# Reading a nanobody's interface with a bacterial DUF4258 protein

We begin with a 126-residue nanobody that lays its CDR3 loop across helices, strands and loops of a bacterial DUF4258 domain-containing protein.

The target: MPYVLTAHAADAMEKRNIRREWLESVLVAPGRKSPDLVDSSLEHWLRIIPEHDNRVLRVIVNIQANPLRVVTLYFDRTVRGQL

The starting nanobody: EVQLLESGGGLVQAGDSLRLSCAASGRTSSIKLMGWFRQAPGKEREFVAAIRWRSGITYYADSVKGRFTISRDNAKNTVYLQMNSLKPEDTAIYYCAAALFLPDNIDEFEDAVDYWGQGTQVTVSS

In silico complex, binder last:
Amino acid sequence: MPYVLTAHAADAMEKRNIRREWLESVLVAPGRKSPDLVDSSLEHWLRIIPEHDNRVLRVIVNIQANPLRVVTLYFDRTVRGQL
Amino acid sequence: EVQLLESGGGLVQAGDSLRLSCAASGRTSSIKLMGWFRQAPGKEREFVAAIRWRSGITYYADSVKGRFTISRDNAKNTVYLQMNSLKPEDTAIYYCAAALFLPDNIDEFEDAVDYWGQGTQVTVSS
């Protein structure tokens, strides 16, 4: 699936030590998708990352962009074990 | 980039009040949520309060409800934490935090924070 990173998302990946293969696994096979609370162009795509202690990676994407645009991402400790 | 600068910390007696300020500068138009966390020595950092920038909706940790009030001045890009009826257990470094994208729940705020302030010490003696 084609996608692009915003400058902010690229910085977030570096700052938070997120590997590109983890991001791509979320984009290929998200375990959960939910709409953003206030911005209808955004969705939150979540997946357990077994290679990183089963932590859940939350990827926020603009689904109205073509190609899909990743705007930020972080590991979400609050949903760990709930997917 | 966004920079956050806290002020207003200090040493006070139990029962006193303090007002913390956090001024945001830089590319502040993208901020969606601002708030405060605190960390006492040897403890995990914990959520205190937050305010949605656009709507003004506020959130508080149970331990501070009724005593602390978060507010904002949009013209100054500044968030305030009014802390009343201070207790020794409120002693901590208080950190301003900002997120450019709203988390699904306030519990996620810490993980969603994009910019942290340097922290300001609040010490409440008995």
């Amino acid at each position: 699936m084609p996608y692009v990173l915003t400058a902010h998302a690229a910085d977030a990946m570096e700052k938070r030590n997120i590997r590109r293969e983890w991001l791509e696994s979320v984009l290929v096979a998200p375990g959960r998708k939910s709409p953003d609370l206030v911005d209808s162009s955004l969705e939150h795509w979540l997946r357990i990352i077994p290679e990183h202690d089963n932590r859940v990676l939350r990827v926020i994407v603009n689904i109205q962009a073509n190609p899909l645009r990743v705007v930020t991402l972080y590991f979400d400790r609050t949903v760990r074990g709930q997917l | 980039e966004v920079q956050l600068l806290e002020s207003g910390g200090g040493l006070v007696q139990a029962g006193d009040s303090l007002r913390l300020s956090c001024a945001a500068s830089g590319r502040t138009s993208s901020i969606k949520l601002m708030g405060w966390f605190r960390q006492a020595p040897g403890k995990e950092r914990e959520f205190v309060a937050a305010i949605r920038w656009r709507s003004g909706i506020t959130y508080y940790a149970d331990s501070v409800k009724g005593r602390f009030t978060i507010s904002r001045d949009n013209a100054k890009n500044t968030v305030y934490l009014q802390m009343n009826s201070l207790k020794p257990e409120d002693t901590a470094i208080y950190y301003c935090a900002a997120a450019l994208f709203l988390p699904d729940n306030i519990d996620e705020f810490e993980d969603a924070v994009d910019y942290w302030g340097q922290g300001t010490q609040v010490t409440v003696s008995s």

All structures and outcomes here are computed, not measured: effects on binding are predicted from computational models of the interface. Numbering is sequential along each chain, with no antibody scheme; positions from 100 upward are always the nanobody's.

Leu100 rests on target His8, Phe101 on target Leu42, Val71 and Thr72, and Leu102 on target Val38. Then come acids that pair with the target's arginines: Asp104 and Glu108 with Arg58, Glu110 and Asp111 with Arg77, and Asp114 with Arg16. Each variant is built on, and compared with, the best design so far, which I call the template.

## CDR3 along the target's arginines

With p.Glu110Asn + p.Ala112Met + p.Val113Trp, the modelled interface deteriorates sharply. In the template, these positions meet target Arg77, Tyr74 and Arg16, respectively. Lost charge or added bulk could be responsible, but the variant has no reliable pose to inspect.

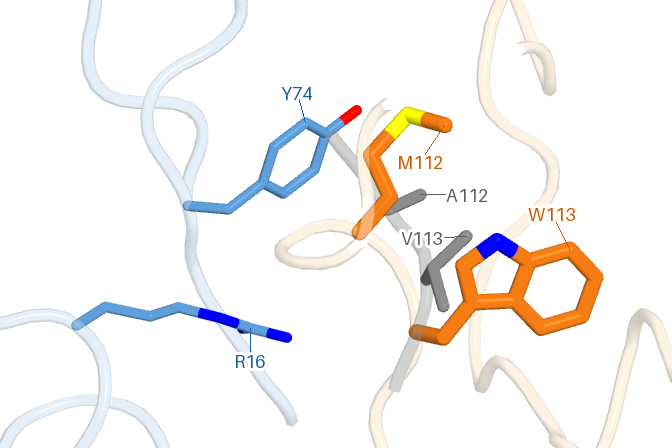
Here are p.Ala112Met + p.Val113Trp near target Arg16 and Tyr74, with old side chains gray, new ones orange and target residues blue. In every panel, a dashed line is a polar contact in that particular model; the text follows the consensus of the predictions, so the two can differ.

Predicted affinity falls steeply for p.Leu100Val + p.Asp111Asn. Valine shortens the side chain lying on target His8, and asparagine cannot make the salt bridge to target Arg77. Either might matter, since the model cannot place this nanobody with confidence.

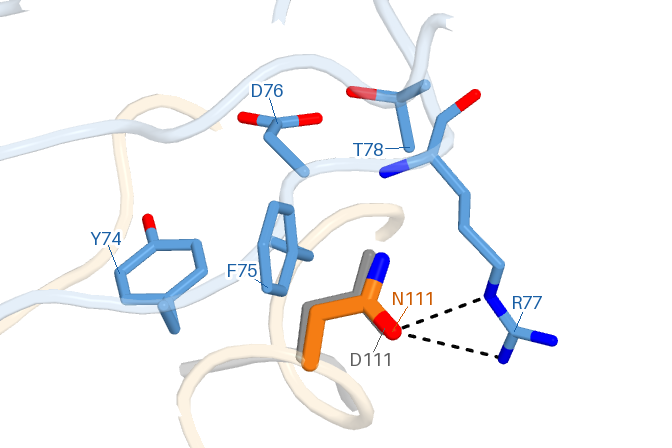
The change p.Asp111Asn is shown beside target Tyr74 through Thr78.

The calculation strongly favors p.Asp104Glu + p.Asp111Tyr, which becomes the template. The longer Glu104 keeps the salt bridge to target Arg58, lies against that arginine and hydrogen-bonds to target Ser34. Tyr111 trades polar bonds for packing against target Tyr74, Arg77 and Thr78, while Glu110 loses its salt bridge. The new contacts may outweigh the losses, but we cannot credit either change alone.

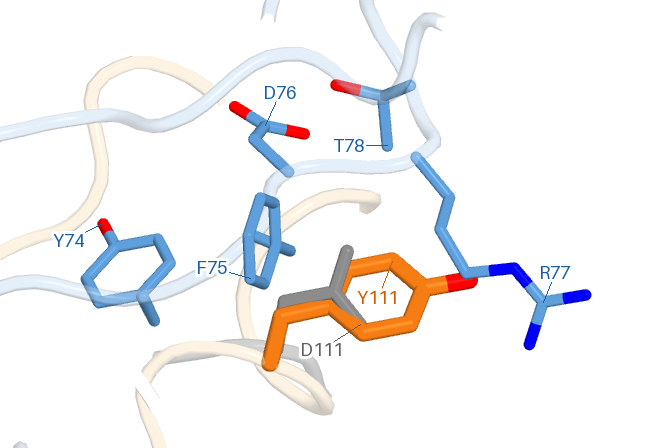
Target Tyr74, Arg77 and Thr78 appear around p.Asp111Tyr.

Next, p.Glu110Asp + p.Val113Ala is heavily disfavored. Glu110 has no steady partner in this template, and Val113 bonds to target Arg16 through its backbone, which alanine also offers. No dependable pose emerges, and the contacts leave the result unexplained.

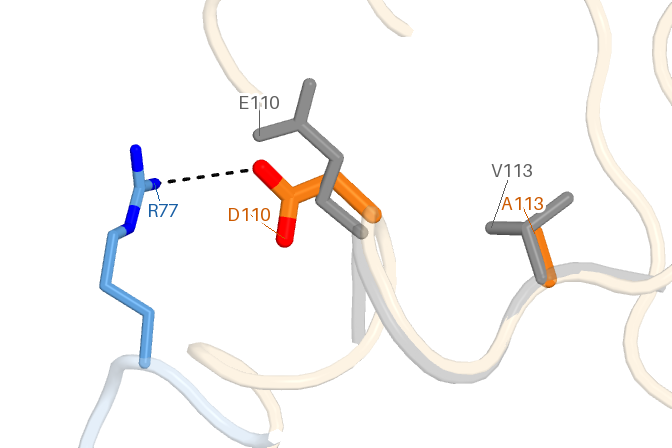
We see p.Glu110Asp + p.Val113Ala with target Arg77.

With p.Ser55Gly + p.Glu104Asn + p.Tyr111Asp, predicted affinity rises, and all three changes carry forward. Asn104 gives up the salt bridge but hydrogen-bonds to the target backbone at Pro35 and Leu37, nestling against target Leu37 and His44. An amide can both donate and accept hydrogen bonds, which suits exposed backbone. The restored Asp111 pairs with target Arg77 again, as does Glu110. The nanobody's Gly55, in CDR2, makes no steady contact. Their separate contributions are unknown.

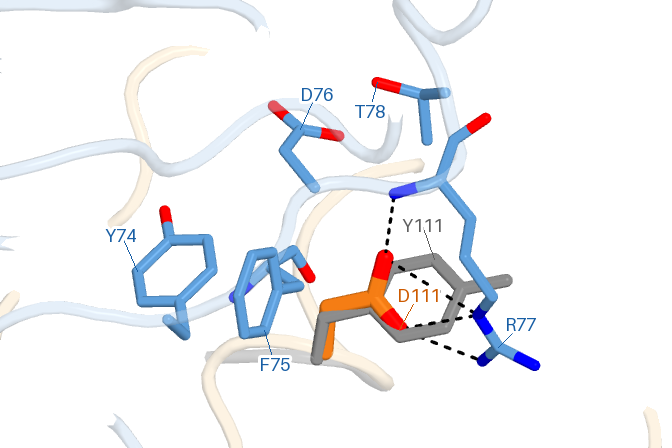
This view places p.Tyr111Asp against target Tyr74 through Thr78.

## The flanks of CDR3 and the target's backbone

The modelled interface deteriorates badly with p.Leu102Pro + p.Asp114His. Pro102 leaves target Val38 and only grazes target Asp36. His114 reaches target Asp11 and Ala12, abandoning the aspartate's bonds to target His8, Lys15 and Arg16. Losing that network is a plausible cost, though proline may also constrain the loop.

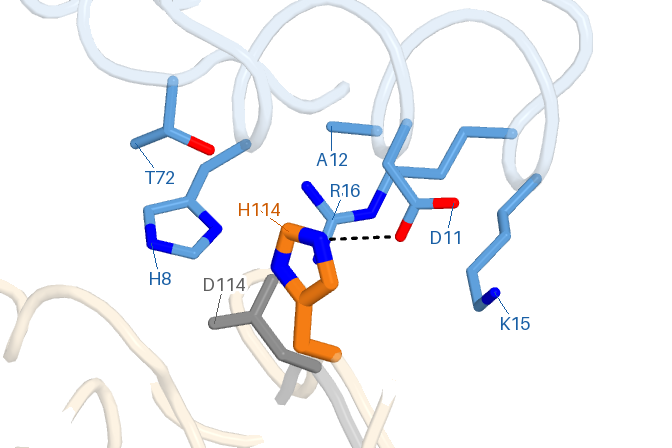
Around p.Asp114His lie target His8, Asp11, Ala12, Lys15 and Arg16.

For p.Phe101Asp + p.Asn104Gly, predicted affinity falls a long way. A charge replaces the ring lying on target His8, Val71 and Thr72, and glycine removes the amide that engages the target backbone. Both look costly, although the variant's placement is too uncertain to confirm it.

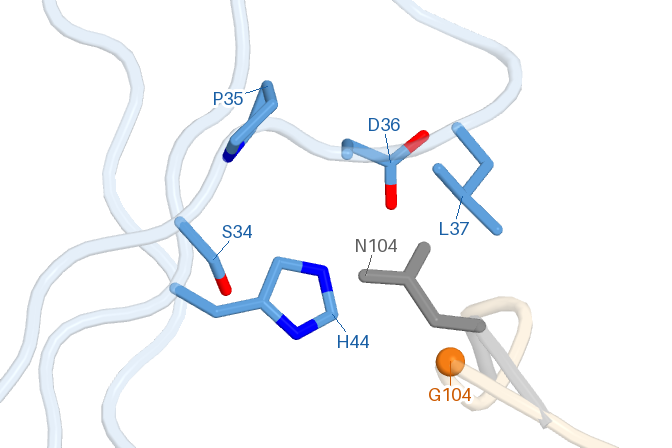
The variant is overlaid on the template's pose to show p.Asn104Gly near target Pro35, Leu37 and His44.

The pair p.Asn104Lys + p.Tyr115Arg is strongly disfavored by the calculation. Lys104 retains the bond to target Pro35 but loses the one to Leu37, perhaps because its side chain can only donate. Arg115 gains a salt bridge to target Asp11, yet approaches the positive target Lys15, whose bond to the Asp114 backbone disappears.

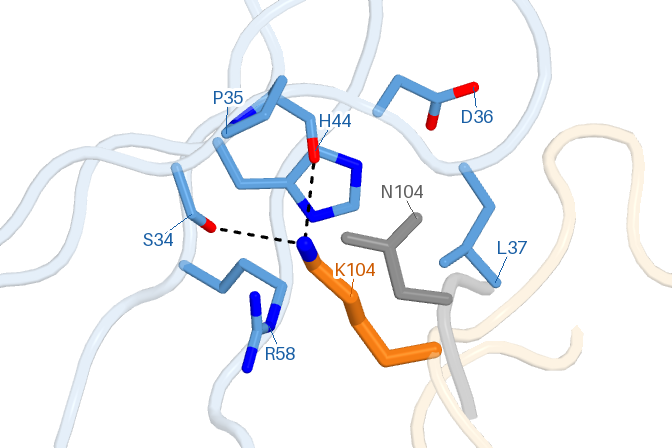
Here p.Asn104Lys is drawn with target Pro35, Leu37, His44 and Arg58.

On its own, p.Asn104Ser makes predicted affinity fall sharply. Serine hydrogen-bonds to target Arg58, but the backbone bonds and the packing on target Leu37 and His44 are gone. Extra packing by Phe101 and Glu108 does not compensate. This isolated change suggests that asparagine's reach and amide group matter.

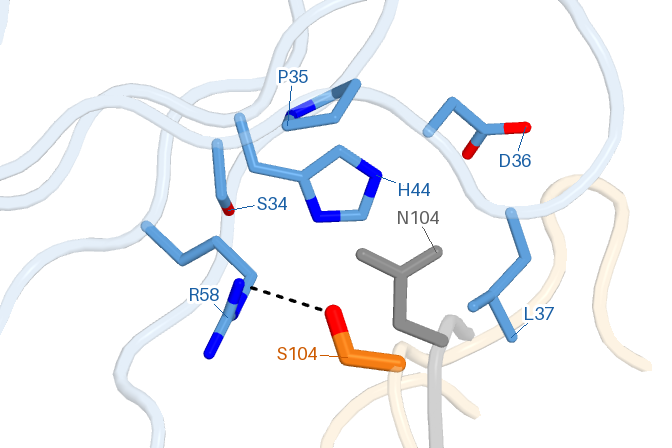
Target Pro35, Leu37, His44 and Arg58 frame p.Asn104Ser.

With p.Asp107His + p.Glu108Pro + p.Asp114Phe, the modelled interface deteriorates greatly. Asp107 only brushes target Thr78, but the other two acids pair with target Arg58 and Arg16. Removing those bridges probably hurts, though we have no trustworthy pose to check.

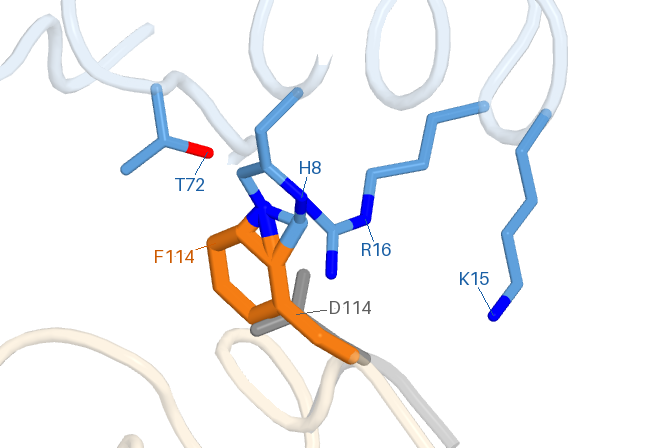
The change p.Asp114Phe appears with target His8, Lys15, Arg16 and Thr72.

## The target's strands and the rim of the site

With p.Leu102Thr, the modelled interface improves, and this is our new template. Where leucine leans on target Val38, threonine only skims Asp36 and Val38. Its neighbor Phe101 shifts from target His8 and Val71 onto target His44, Ile60 and Tyr74. The benefit may therefore be indirect, coming from a better-seated ring.

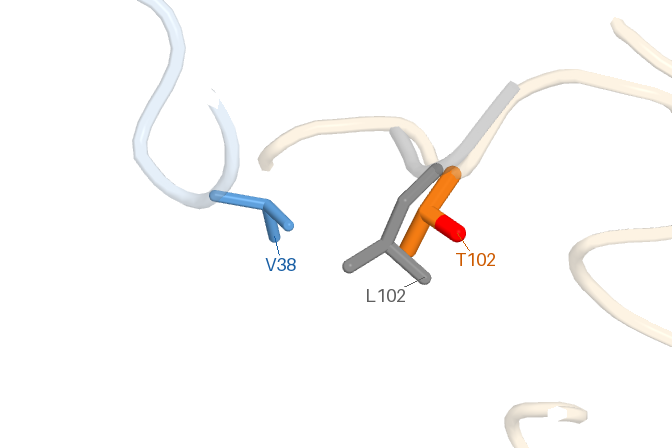
We see p.Leu102Thr beside target Val38.

With p.Glu110Phe, predicted affinity holds about level, so the template stays. The salt bridge to target Arg77 gives way to packing on the same residue. Aromatic rings often lie well against arginine, which may make this an even trade.

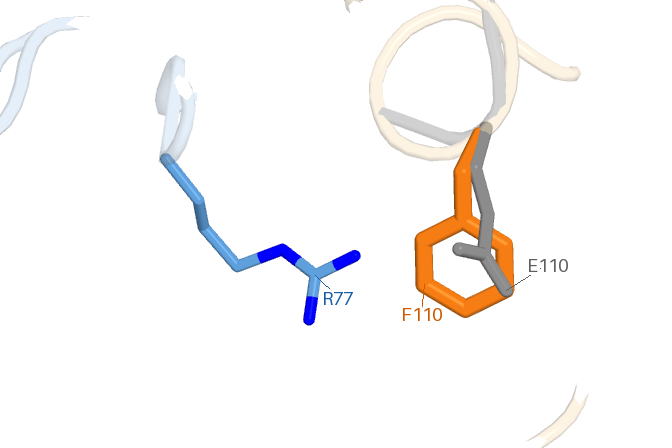
Target Arg77 is drawn next to p.Glu110Phe.

The pair p.Thr102Ile + p.Asp107Leu is neither clearly favored nor disfavored by the calculation, and is not kept. Ile102 restores packing on target Val38, while position 107 still just grazes target Thr78. Isoleucine and threonine both branch near the backbone, so shape may count for more than polarity at 102.

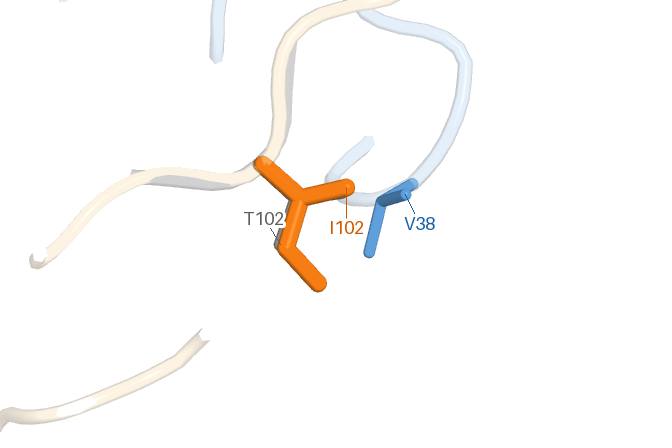
This view shows p.Thr102Ile and target Val38.

With p.Phe101Met, predicted affinity falls. Methionine keeps contact with target Ile60 and Thr72 but loses His44 and Tyr74. A flexible chain apparently cannot cover these strand residues as a broad ring does.

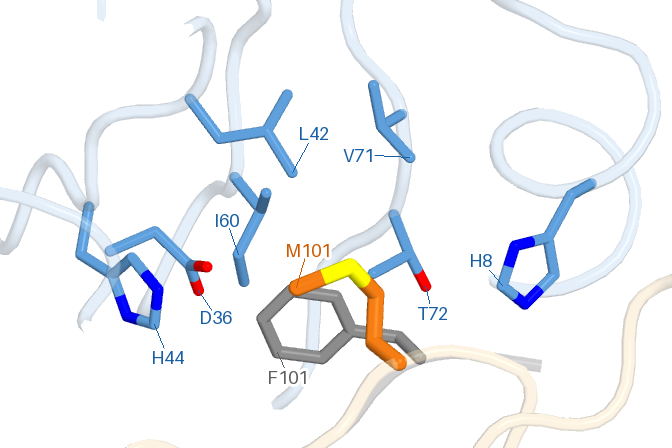
Around p.Phe101Met are target residues including His44, Ile60 and Thr72.

The change p.Tyr115Phe leaves the modelled interface about as good as before and is not adopted. Tyrosine lightly touches target Asp11 and Lys15, and phenylalanine only the latter, so the hydroxyl seems to contribute little.

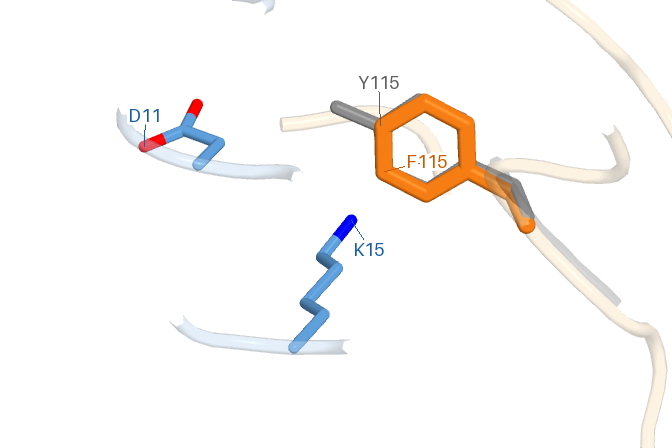
Target Asp11 and Lys15 accompany p.Tyr115Phe.

## The polar contacts across CDR3

The combination p.Pro103Ile + p.Asn104Ser + p.Val113Ala is strongly disfavored by the calculation. Ala113 preserves the backbone bond to target Arg16, and Ile103 loses only a faint contact with target Tyr74. Ser104 still touches target Leu37 but lacks asparagine's hydrogen bonds. Given serine's earlier result, that could suffice, though losing proline's rigidity may contribute.

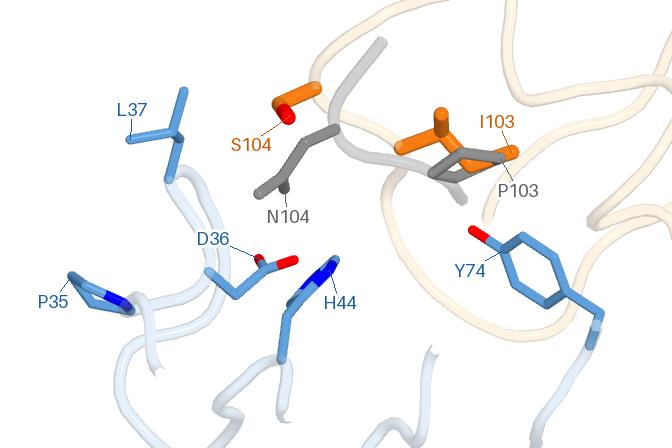
Here p.Pro103Ile + p.Asn104Ser appears with target Pro35, Leu37, His44 and Tyr74.

For p.Asn104Met + p.Asp111Gly, predicted affinity falls markedly. Methionine has no amide for the target backbone, and glycine removes the side chain that meets target Tyr74, Phe75 and Arg77. Without a credible pose, these remain likely causes only.

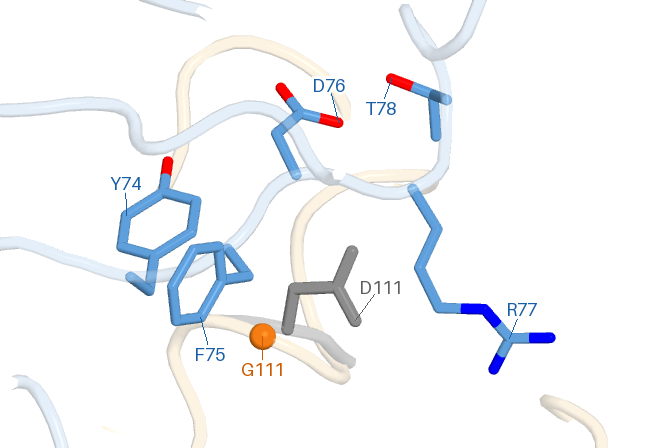
The change p.Asp111Gly is set against target Tyr74 through Thr78.

With p.Thr102Leu + p.Asn104Ser + p.Glu108Gln, the modelled interface deteriorates severely. Leu102 returns to target Val38, and Phe101 slides back to target His8 and Val71, supporting a link between these neighbors. Ser104 bonds to target His44 and Arg58 in place of the backbone, while neutral Gln108 loses the Arg58 salt bridge and the bond to target Tyr74. All three may share the cost.

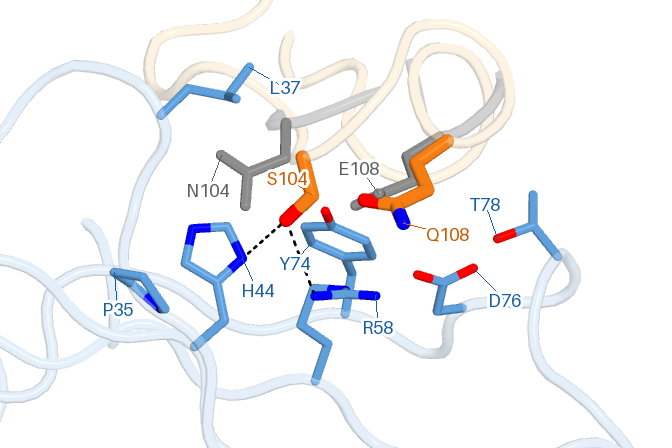
Target Pro35, Leu37, His44, Arg58 and Tyr74 surround p.Asn104Ser + p.Glu108Gln.

## The whole interface

The best design overall carries p.Ser55Gly + p.Leu102Thr + p.Asp104Asn. The calculation favors it strongly over the start and models its interface with confidence.

Its sequence: EVQLLESGGGLVQAGDSLRLSCAASGRTSSIKLMGWFRQAPGKEREFVAAIRWRGGITYYADSVKGRFTISRDNAKNTVYLQMNSLKPEDTAIYYCAAALFTPNNIDEFEDAVDYWGQGTQVTVSS

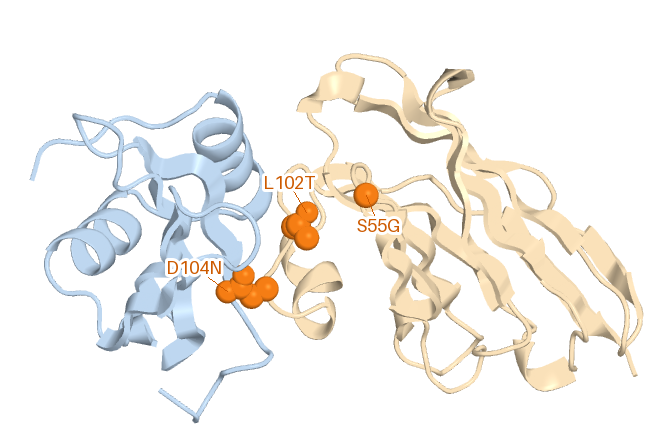
The whole complex has the target in pale blue and the nanobody in pale orange, with side chains that differ from the start as orange spheres.

So what does this target want? The predictions most clearly favor an aromatic ring at 101, spread over target His44, Ile60, Thr72 and Tyr74, and asparagine at 104, bonded to the target backbone at Pro35 and Leu37. Between them, threonine is preferred to leucine at 102, and isoleucine appears acceptable.

They also favor keeping acids at 108, 111 and 114, opposite target Arg58, Arg77 and Arg16. That evidence comes from combined changes, and tyrosine at 111 features in one strongly favored variant. Positions 107, 110 and 115 offer some freedom, accepting leucine at the first and phenylalanine at the other two.

On these predictions, avoid giving up the ring at 101, trading the amide at 104 for serine, or stripping several polar contacts at once. Treat new prolines in CDR3, and extra bulk at 112 and 113, with caution, since they appear only in disfavored combinations.